The starting design is an antibody Fv directed at a bacterial DUF1330 domain-containing protein, and modelling finds no reliable way for it to sit on that target. All structures and changes in binding described here come from computation, not experiment.

Target sequence: MPKVLFSMTYVIDPEHLDEYREVVRRLKGIYAEEGIEYHVFEGKNHEFTELTIYPSKEEFDSSEDRLLERNDYSDYIERINRMARDVRYQTLHEIEL

Starting design: VH: QVQLVQSGAEVKKPGSSVKVSCKASGGNKLFPIFSWVRQAPGQGLEWMGWIFRHYGETNYAQKFQGRVIITADESSNTAYMELNSLKSEDTAVYYCAKGLVSLFFWLIGLATLRIDIWGQGTMVTVSS VL: DIVLTQTPLSLPVSLGDQASISCRSSQSVDDLDLFSDLHWYLQKPGQSPKLLIYKISLRASGVPDRFSGSGSGTDFTLKISRVEAEDLGVYFCSQADTGLRVTFGAGTKLELK

Predicted starting complex, target first:
């Protein structure tokens, strides 16, 4: 089954950077508990990209259900929503080689 | 375990209104949407609208716009559907149902909406 | 609004048969889009509908593995590998648009010959 990559890219204004870094650190812990590969990259001007990688589309769908049952996960996603602007996303599927 | 219990059957005259209640108990779901769906005798399912309980935001099917009012009371964990100006063709079983919306809806405008828990249904009969 | 067309509207079977129900959507569900919004419900006689399959292919809790969902684009299929008596009833597909406005198919009645 091809892997699925989900990414979100957004800008965090300087006044939110400390809180943002704490939030993504907590999300890393949650994703690790759920067996989900998670990375966060910083570009110029405080533009960040978060990546999650799933073994299949079916794992992405079922992982979303499990994550949504977690009160801590929902709180951290909501905090990113308040801090982030210019949000865009990308879904990618692993090519078979 | 989520359960939805609806108010009892009603017999109404044309031109009147009905208000059906739906009380939720149990469950830890974070983003409950209460949907109302009706089914006329021998017919299929017809979506009427939903309310996003936490924010009070509503969305109604075009057919019912102006006649239906969906509300919720957070303190009693109860949703309500009021249908005004009743006609004989409004005779149906009215279901409340509870479902989930993806958290990514608020961030990126992408969502799934599925209805996973249904109430027992409320028969509303409109006759002279 | 989305239009969902189910075929057949009535499906007579014998117990133990394989059954296949089709749902065609007027709005494409792209497989590259991770947010699939095509679901299946079963309404047994005298009961409320219950969620059976969600996001095209995922079984709801307690749904046996003889039920499977598949499809892409505009064409979706629910299959039952071996029909049992408790599977009889009306099957509905559903889909929501980008404004989360819900559409149901007309239903397929699975019934004994």

Binder residues carry the prefix H: or L: for the heavy or light chain, and target residues carry none. Numbering runs sequentially along each chain, not by an antibody scheme.

The first variant puts isoleucine in place of H:Leu30 in CDR-H1 and tyrosine in place of H:Phe104 in CDR-H3; neither original residue has a known partner. Together they raise predicted affinity, and the variant becomes the parent sequence. A defined pose appears, with H:Ile30 touching Asn71 and hydrogen-bonding to it through the backbone, and H:Tyr104 lying on the strand residues Phe6 and Met8. These hydrophobic side chains plausibly suit a ring, although either mutation could be responsible.

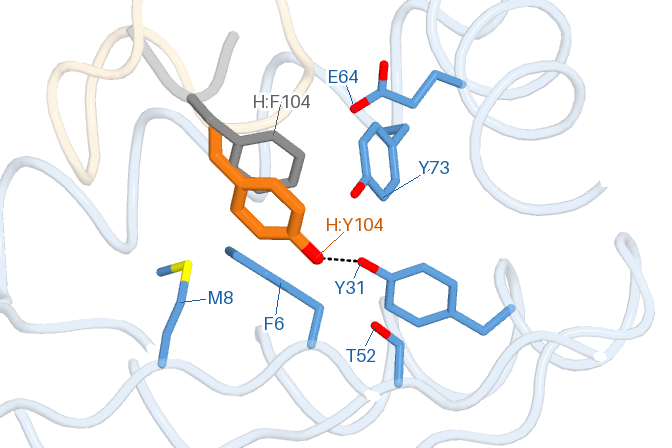
Tyrosine in place of H:Phe104 near Phe6, Met8 and Tyr73, with the old side chain gray, the new one orange and target residues blue. Only one of the repeated predictions is pictured each time, with dashes for its possible hydrogen bonds; the description keeps to bonds found in a majority of the models.

The next variant has methionine in place of H:Tyr55, phenylalanine in place of H:Leu100 and aspartate in place of H:Ser102. The tyrosine hydrogen-bonds to Glu78, while the leucine and serine graze Leu68 and Glu64, respectively. This variant is expected to be less able to bind, and the parent stays. No reliable pose remains. Methionine cannot replace the hydroxyl's bond, and aspartate may be repelled by Glu64.

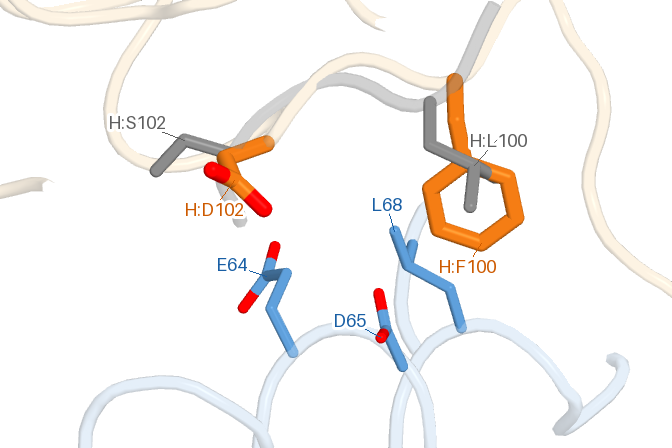
Aspartate in place of H:Ser102 and phenylalanine in place of H:Leu100, near Glu64, Asp65 and Leu68.

Asparagine in place of H:Tyr104, tyrosine in place of H:Trp106, valine in place of H:Ile108 and threonine in place of L:Leu32 are tested together. H:Trp106 has no steady partner, but H:Tyr104 covers Phe6 and Met8, H:Ile108 meets Met8, Val87 and Tyr89, and L:Leu32 contacts Thr91 and His93. Relative to the parent, the predicted interaction is weaker, and the set is dropped. The pose again becomes uncertain, perhaps because three side chains on the target's strands become smaller or more polar.

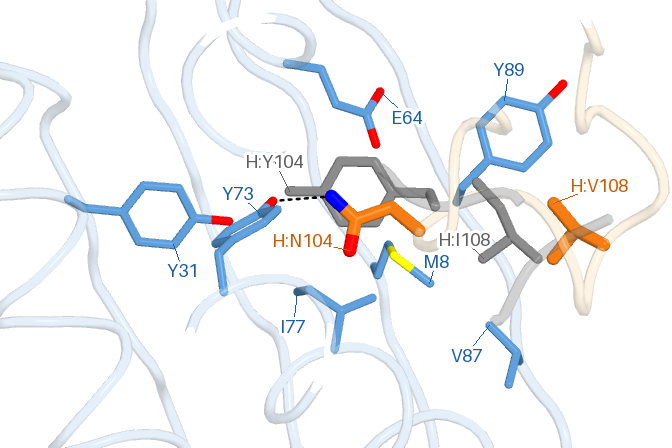
Asparagine in place of H:Tyr104 and valine in place of H:Ile108, near Met8, Val87 and Tyr89.

Another variant places valine in place of H:Asn28, whose backbone bonds to Asn71, and phenylalanine in place of H:Ile108, which rests on Met8, Val87 and Tyr89. The pair lowers computed affinity and is not kept. Valine makes no lasting contact, and phenylalanine exchanges Tyr89 for Asn81. Either the lost hydrogen bond or the ring's different fit could account for the result.

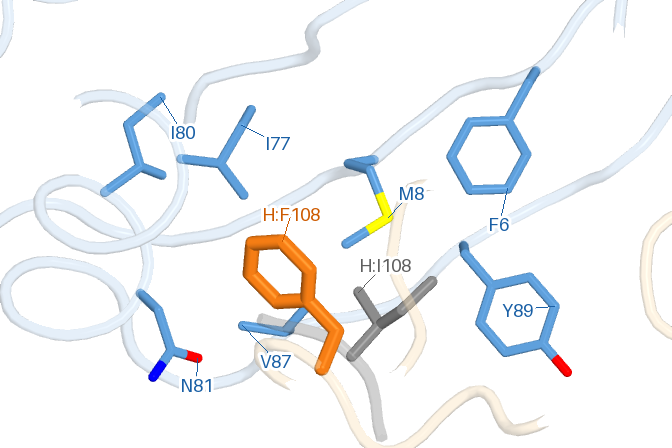
Phenylalanine in place of H:Ile108, among Met8, Asn81, Val87 and Tyr89.

Lysine in place of H:Leu100 is paired with valine in place of L:Ser36; the old residues only brush Leu68 and Lys57, respectively. The binder is predicted to be better able to bind, and both mutations enter the parent. Lysine settles against Leu68, valine remains marginal, and L:Leu34 picks up His93. Lysine plausibly suits this spot by offering a hydrocarbon stem to Leu68 and a positive charge near Asp65 and Glu69.

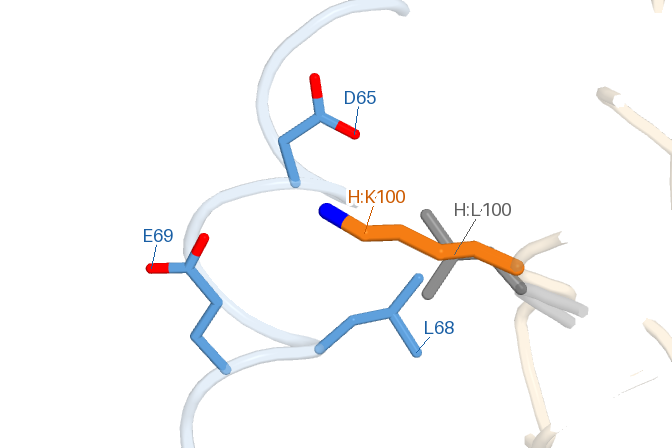
Lysine in place of H:Leu100, beside Asp65, Leu68 and Glu69.

The next set is tyrosine in place of H:Pro32, proline in place of both H:Arg53 and H:Leu103, and tyrosine in place of L:Leu32. The first two have no stable partners, H:Leu103 skims Leu68, Ser74, Ile77 and Glu78, and L:Leu32 lies on His93. The modelled interaction is stronger than the parent's, and all four are carried forward.

H:Pro103 sits against Leu68 and Ile77 and makes a backbone hydrogen bond to Asn81. L:Tyr32 keeps His93 and adds backbone bonds to it and Thr91, while the other two positions remain unengaged. Elsewhere, H:Phe31 gains Leu68, H:Ser102 bonds to Glu64 and L:Leu34 moves from His93 to Phe6, although H:Tyr104 loses Ile77 and H:Ile108 loses Met8. Proline may hold CDR-H3 in a suitable shape, but its contribution is not isolated.

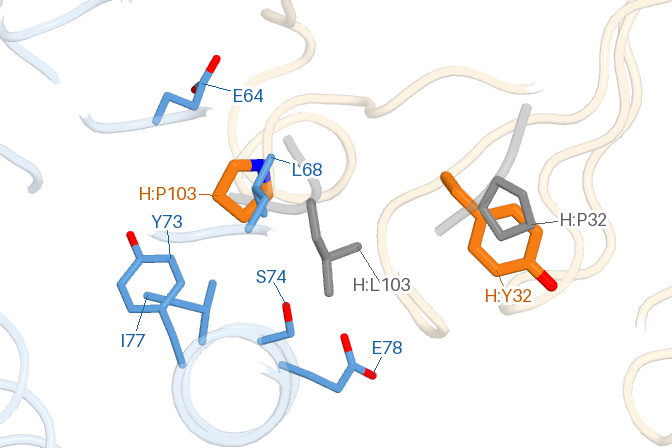
Proline in place of H:Leu103 and tyrosine in place of H:Pro32, with Leu68, Ser74, Ile77 and Glu78.

A light-chain variant has leucine in place of L:Tyr32, tyrosine in place of both L:Leu34 and L:Leu58, and valine in place of L:Phe35. In the parent, L:Tyr32 engages Thr91 and His93, L:Leu34 nestles among Val4, Phe6, Lys57, Phe60 and Thr91, L:Phe35 meets Phe6 and Phe60, and L:Leu58 touches Asp61. These mutations reduce predicted affinity and are discarded. L:Leu32 scarcely reaches the target, L:Tyr34 retains only Phe6, L:Val35 disengages, and a salt bridge from L:Lys55 to Glu64 disappears. L:Tyr58 gains Glu58 and a hydrogen bond to Asp61, apparently too little to offset the disruption of CDR-L1.

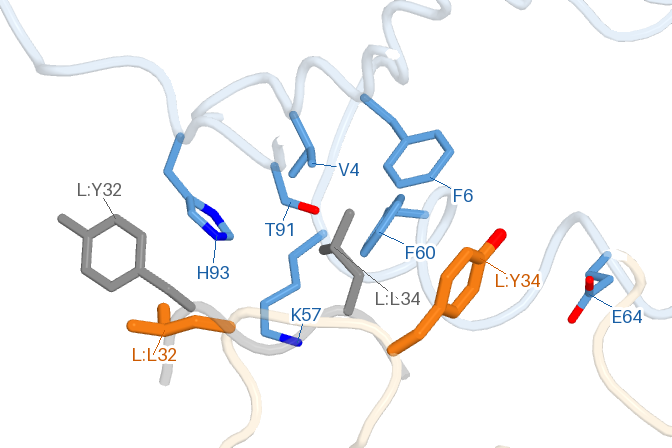
Tyrosine in place of L:Leu34 and leucine in place of L:Tyr32, near Val4, Phe6, Phe60, Thr91 and His93.

Threonine in place of H:Ile33 and leucine in place of H:Trp106 alter two residues with no consistent target contact. The variant is expected to bind better and becomes the parent. Neither new residue engages the target, and H:Lys100 loses its hold on Leu68, so the contacts do not explain the gain.

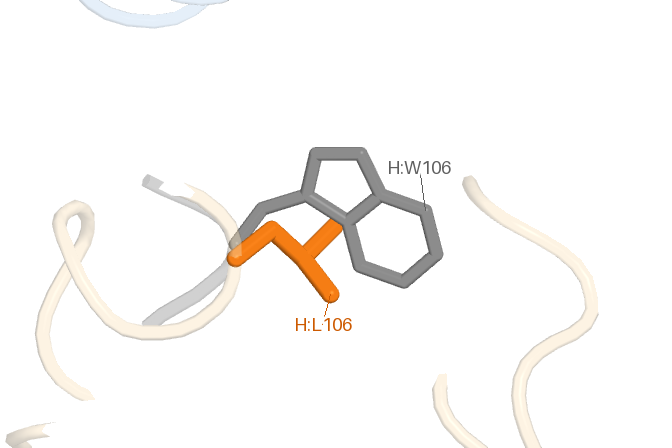
Leucine in place of H:Trp106, with no target residue near enough to be drawn.

Isoleucine in place of H:Val101 is a single mutation at a residue that just reaches Leu68. It strengthens the computed interaction and is retained. Isoleucine is equally peripheral, but H:Lys100 now lies against Leu68 and Glu69, and H:Ile30 against Asp75. The extra carbon therefore seems to act indirectly, perhaps by adjusting how the loops sit.

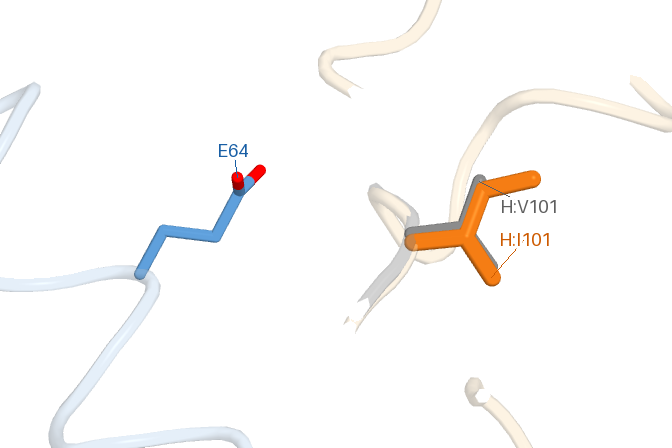
Isoleucine in place of H:Val101, with Glu64 nearby.

The next variant combines tyrosine in place of H:His54, isoleucine in place of H:Glu57 and threonine in place of H:Arg114. The histidine hydrogen-bonds to Glu78, the glutamate has no regular partner, and the arginine forms a salt bridge with Asp65. Predicted affinity rises, and the parent takes all three.

Tyrosine rests on Glu78 without the hydrogen bond, and the other two make no steady contact. H:Lys100 gains a bond to the Asp65 backbone and H:Asn28 reaches Glu69, while H:Ile30 leaves Asp75 and H:Tyr104 loses a bond to Tyr73. The arginine's salt bridge thus appears dispensable. Removing a negative charge near an acidic surface may help, but the contacts give no clear cause.

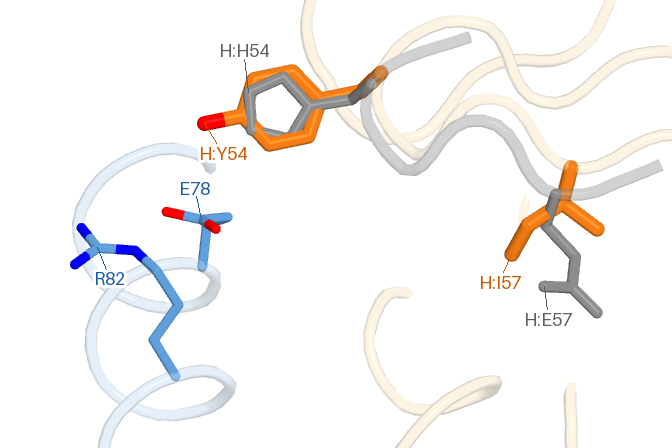
Tyrosine in place of H:His54 and isoleucine in place of H:Glu57, near Glu78 and Arg82.

Lysine in place of H:Ser102 and phenylalanine in place of H:Pro103 are joined by asparagine in place of L:Asp33 and valine in place of L:Tyr54. The serine bonds to Glu64, the proline fits against Glu64, Leu68 and Ile77, the aspartate grazes Lys57, and the framework tyrosine bonds to Asp65. The variant is predicted to be far less able to bind, so the parent stands.

Lysine gains a salt bridge to Glu64, a bond to Tyr73 and contact with Leu68, and asparagine remains marginal. However, phenylalanine keeps only the backbone bond to Asn81, valine loses Asp65, and CDR-H1 contacts rearrange. Losing the proline's close fit and the tyrosine's hydroxyl may outweigh the new charge pair.

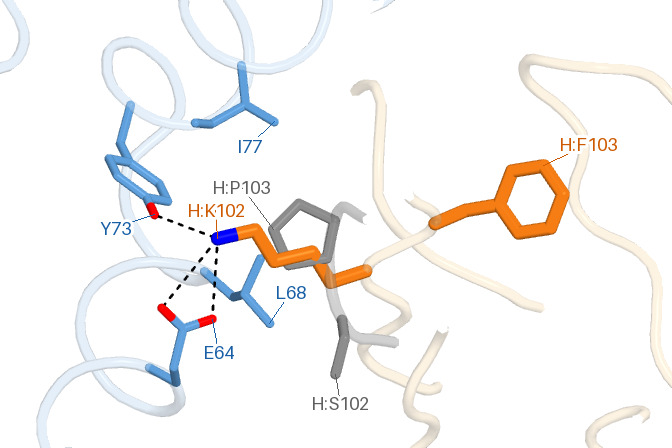
Phenylalanine in place of H:Pro103 and lysine in place of H:Ser102, near Glu64, Leu68, Tyr73 and Ile77.

Histidine in place of H:Lys100 accompanies serine in place of H:Leu107. The lysine spans Leu68, the Asp65 backbone and a salt bridge to Glu69, and the leucine covers Asn81 and Val87. The modelled interaction is much weaker than the parent's, and neither is adopted. Histidine keeps only a hydrogen bond to Glu69, serine hardly reaches Asn81, and H:Ile108 shifts from Phe6 to Val87. Shorter side chains probably sacrifice both charge pairing and hydrophobic cover.

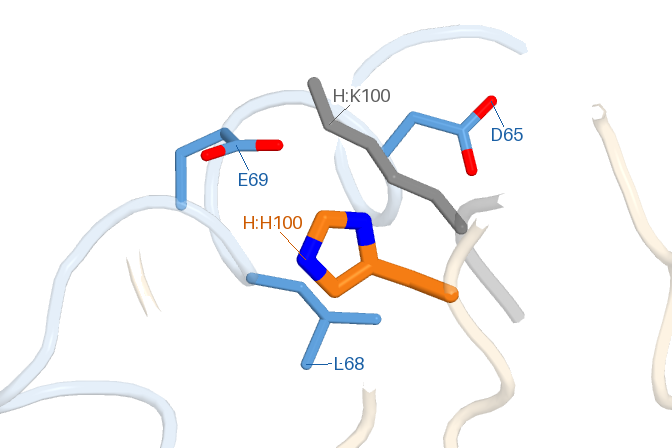
Histidine in place of H:Lys100, beside Asp65, Leu68 and Glu69.

Another variant has leucine in place of H:Ile30, which lies on Ser74 and Glu78, and phenylalanine in place of L:Leu34, which occupies the patch around Val4, Phe6 and Phe60. The pair lowers predicted affinity and is set aside. Leucine adds Asp75, but neighboring H:Asn28 and H:Lys29 lose Glu69 and Asn71. Phenylalanine trades Phe6 for His93. Together with the earlier tyrosine, this suggests that a ring fits here less well than leucine.

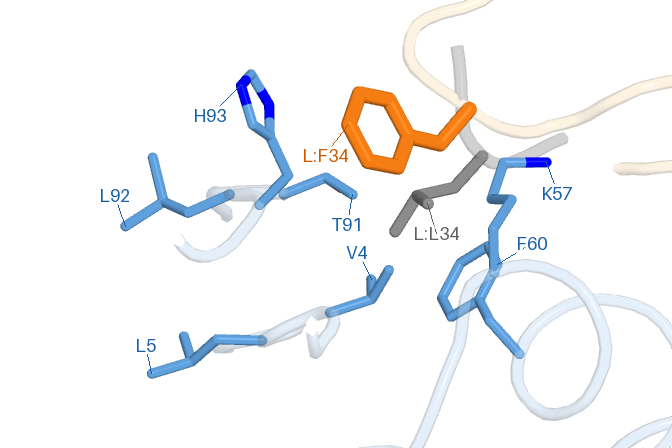
Phenylalanine in place of L:Leu34, among Val4, Lys57, Phe60, Thr91 and His93.

Histidine in place of H:Ile30 is tested with leucine in place of L:Phe35, proline in place of L:Tyr54 and glutamine in place of L:Lys55. The old residues contact, in order, Ser74 and Glu78, Phe6 and Phe60, Asp65, and Asp61 and Glu64. The binder is expected to be far less able to bind, and the parent is unchanged. Histidine gains a bond to Asp75 but leaves Glu78, and leucine and proline both disengage. Glutamine keeps Asp61 but cannot form the salt bridge to Glu64. The light chain's combined aromatic and polar losses are a likely cause.

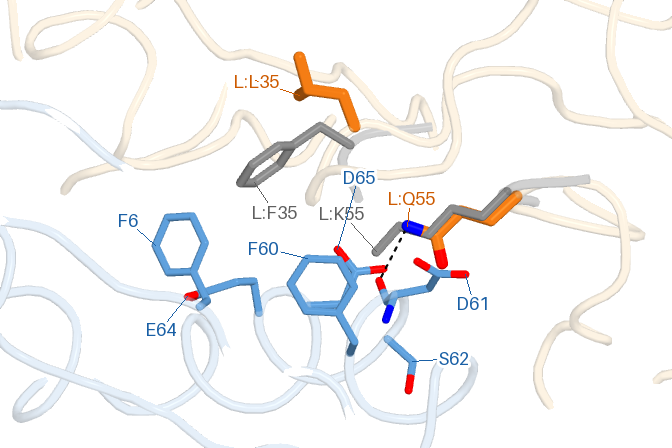
Glutamine in place of L:Lys55 and leucine in place of L:Phe35, near Phe6, Phe60, Asp61 and Glu64.

Asparagine in place of H:Lys100 comes with tyrosine in place of H:Ile108. The lysine engages Asp65, Leu68 and Glu69, and the isoleucine now rests on Phe6 and Tyr89. The computed interaction is weaker, and the parent is kept. Asparagine bonds to Asp65 and touches Leu68 but loses Glu69. Tyrosine spreads over Met8, Val87, Arg88 and Tyr89 while leaving Phe6, and H:Ser102 loses its bond to Glu64. Broader contact apparently does not compensate for the missing charge and altered fit.

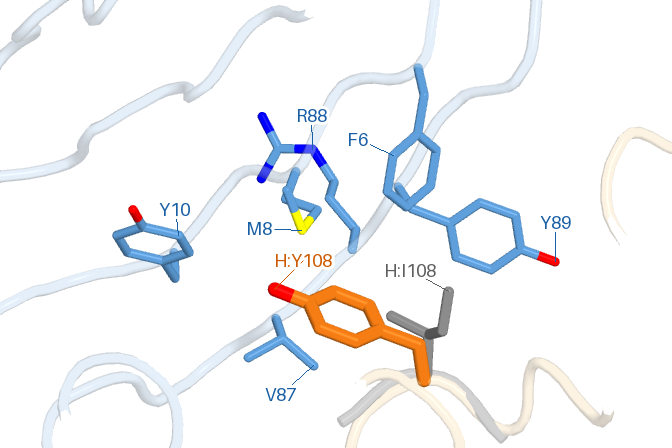
Tyrosine in place of H:Ile108, near Phe6, Met8, Val87, Arg88 and Tyr89.

The best design overall is the parent sequence formed when H:Tyr54, H:Ile57 and H:Thr114 joined the earlier retained mutations. It has a well-defined modelled interface and is predicted to bind far better than the starting design.

Final design: VH: QVQLVQSGAEVKKPGSSVKVSCKASGGNKIFYTFSWVRQAPGQGLEWMGWIFPYYGITNYAQKFQGRVIITADESSNTAYMELNSLKSEDTAVYYCAKGKISPYFLLIGLATLTIDIWGQGTMVTVSS VL: DIVLTQTPLSLPVSLGDQASISCRSSQSVDDYDLFVDLHWYLQKPGQSPKLLIYKISLRASGVPDRFSGSGSGTDFTLKISRVEAEDLGVYFCSQADTGLRVTFGAGTKLELK

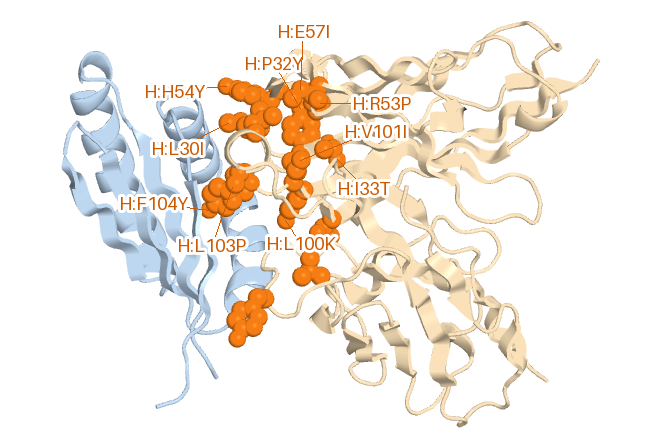
The whole final complex, with the target pale blue, the binder pale orange and side chains that differ from the start as orange spheres.

The predictions favor a binder that serves two surfaces. On the largely hydrophobic strands and their neighbors, they favor aromatics at H:Tyr104 on Phe6 and Met8, L:Phe35 on Phe6 and Phe60, and L:Tyr32 on His93. Branched aliphatic side chains complete that cover: L:Leu34 near Val4, H:Leu107 on Val87, and H:Ile108 and H:Leu110 on Tyr89.

On the acidic helices, they favor long positive side chains at H:Lys100 and L:Lys55, paired with Glu69 and Glu64, and hydroxyls at H:Ser102 and L:Tyr54, bonded to Glu64 and Asp65. Compact H:Pro103 and aromatic H:Phe31 cover Leu68 and Ile77, with H:Ile30 and H:Tyr54 against Glu78.

The predictions disfavor shrinking the hydrophobic anchors, putting rings in place of L:Leu34 or H:Ile108, removing either lysine's charge, and placing an acid beside Glu64. Because these mutations were tested in groups, such preferences remain inferences, and a new hydrogen bond or salt bridge does not by itself signal better predicted binding.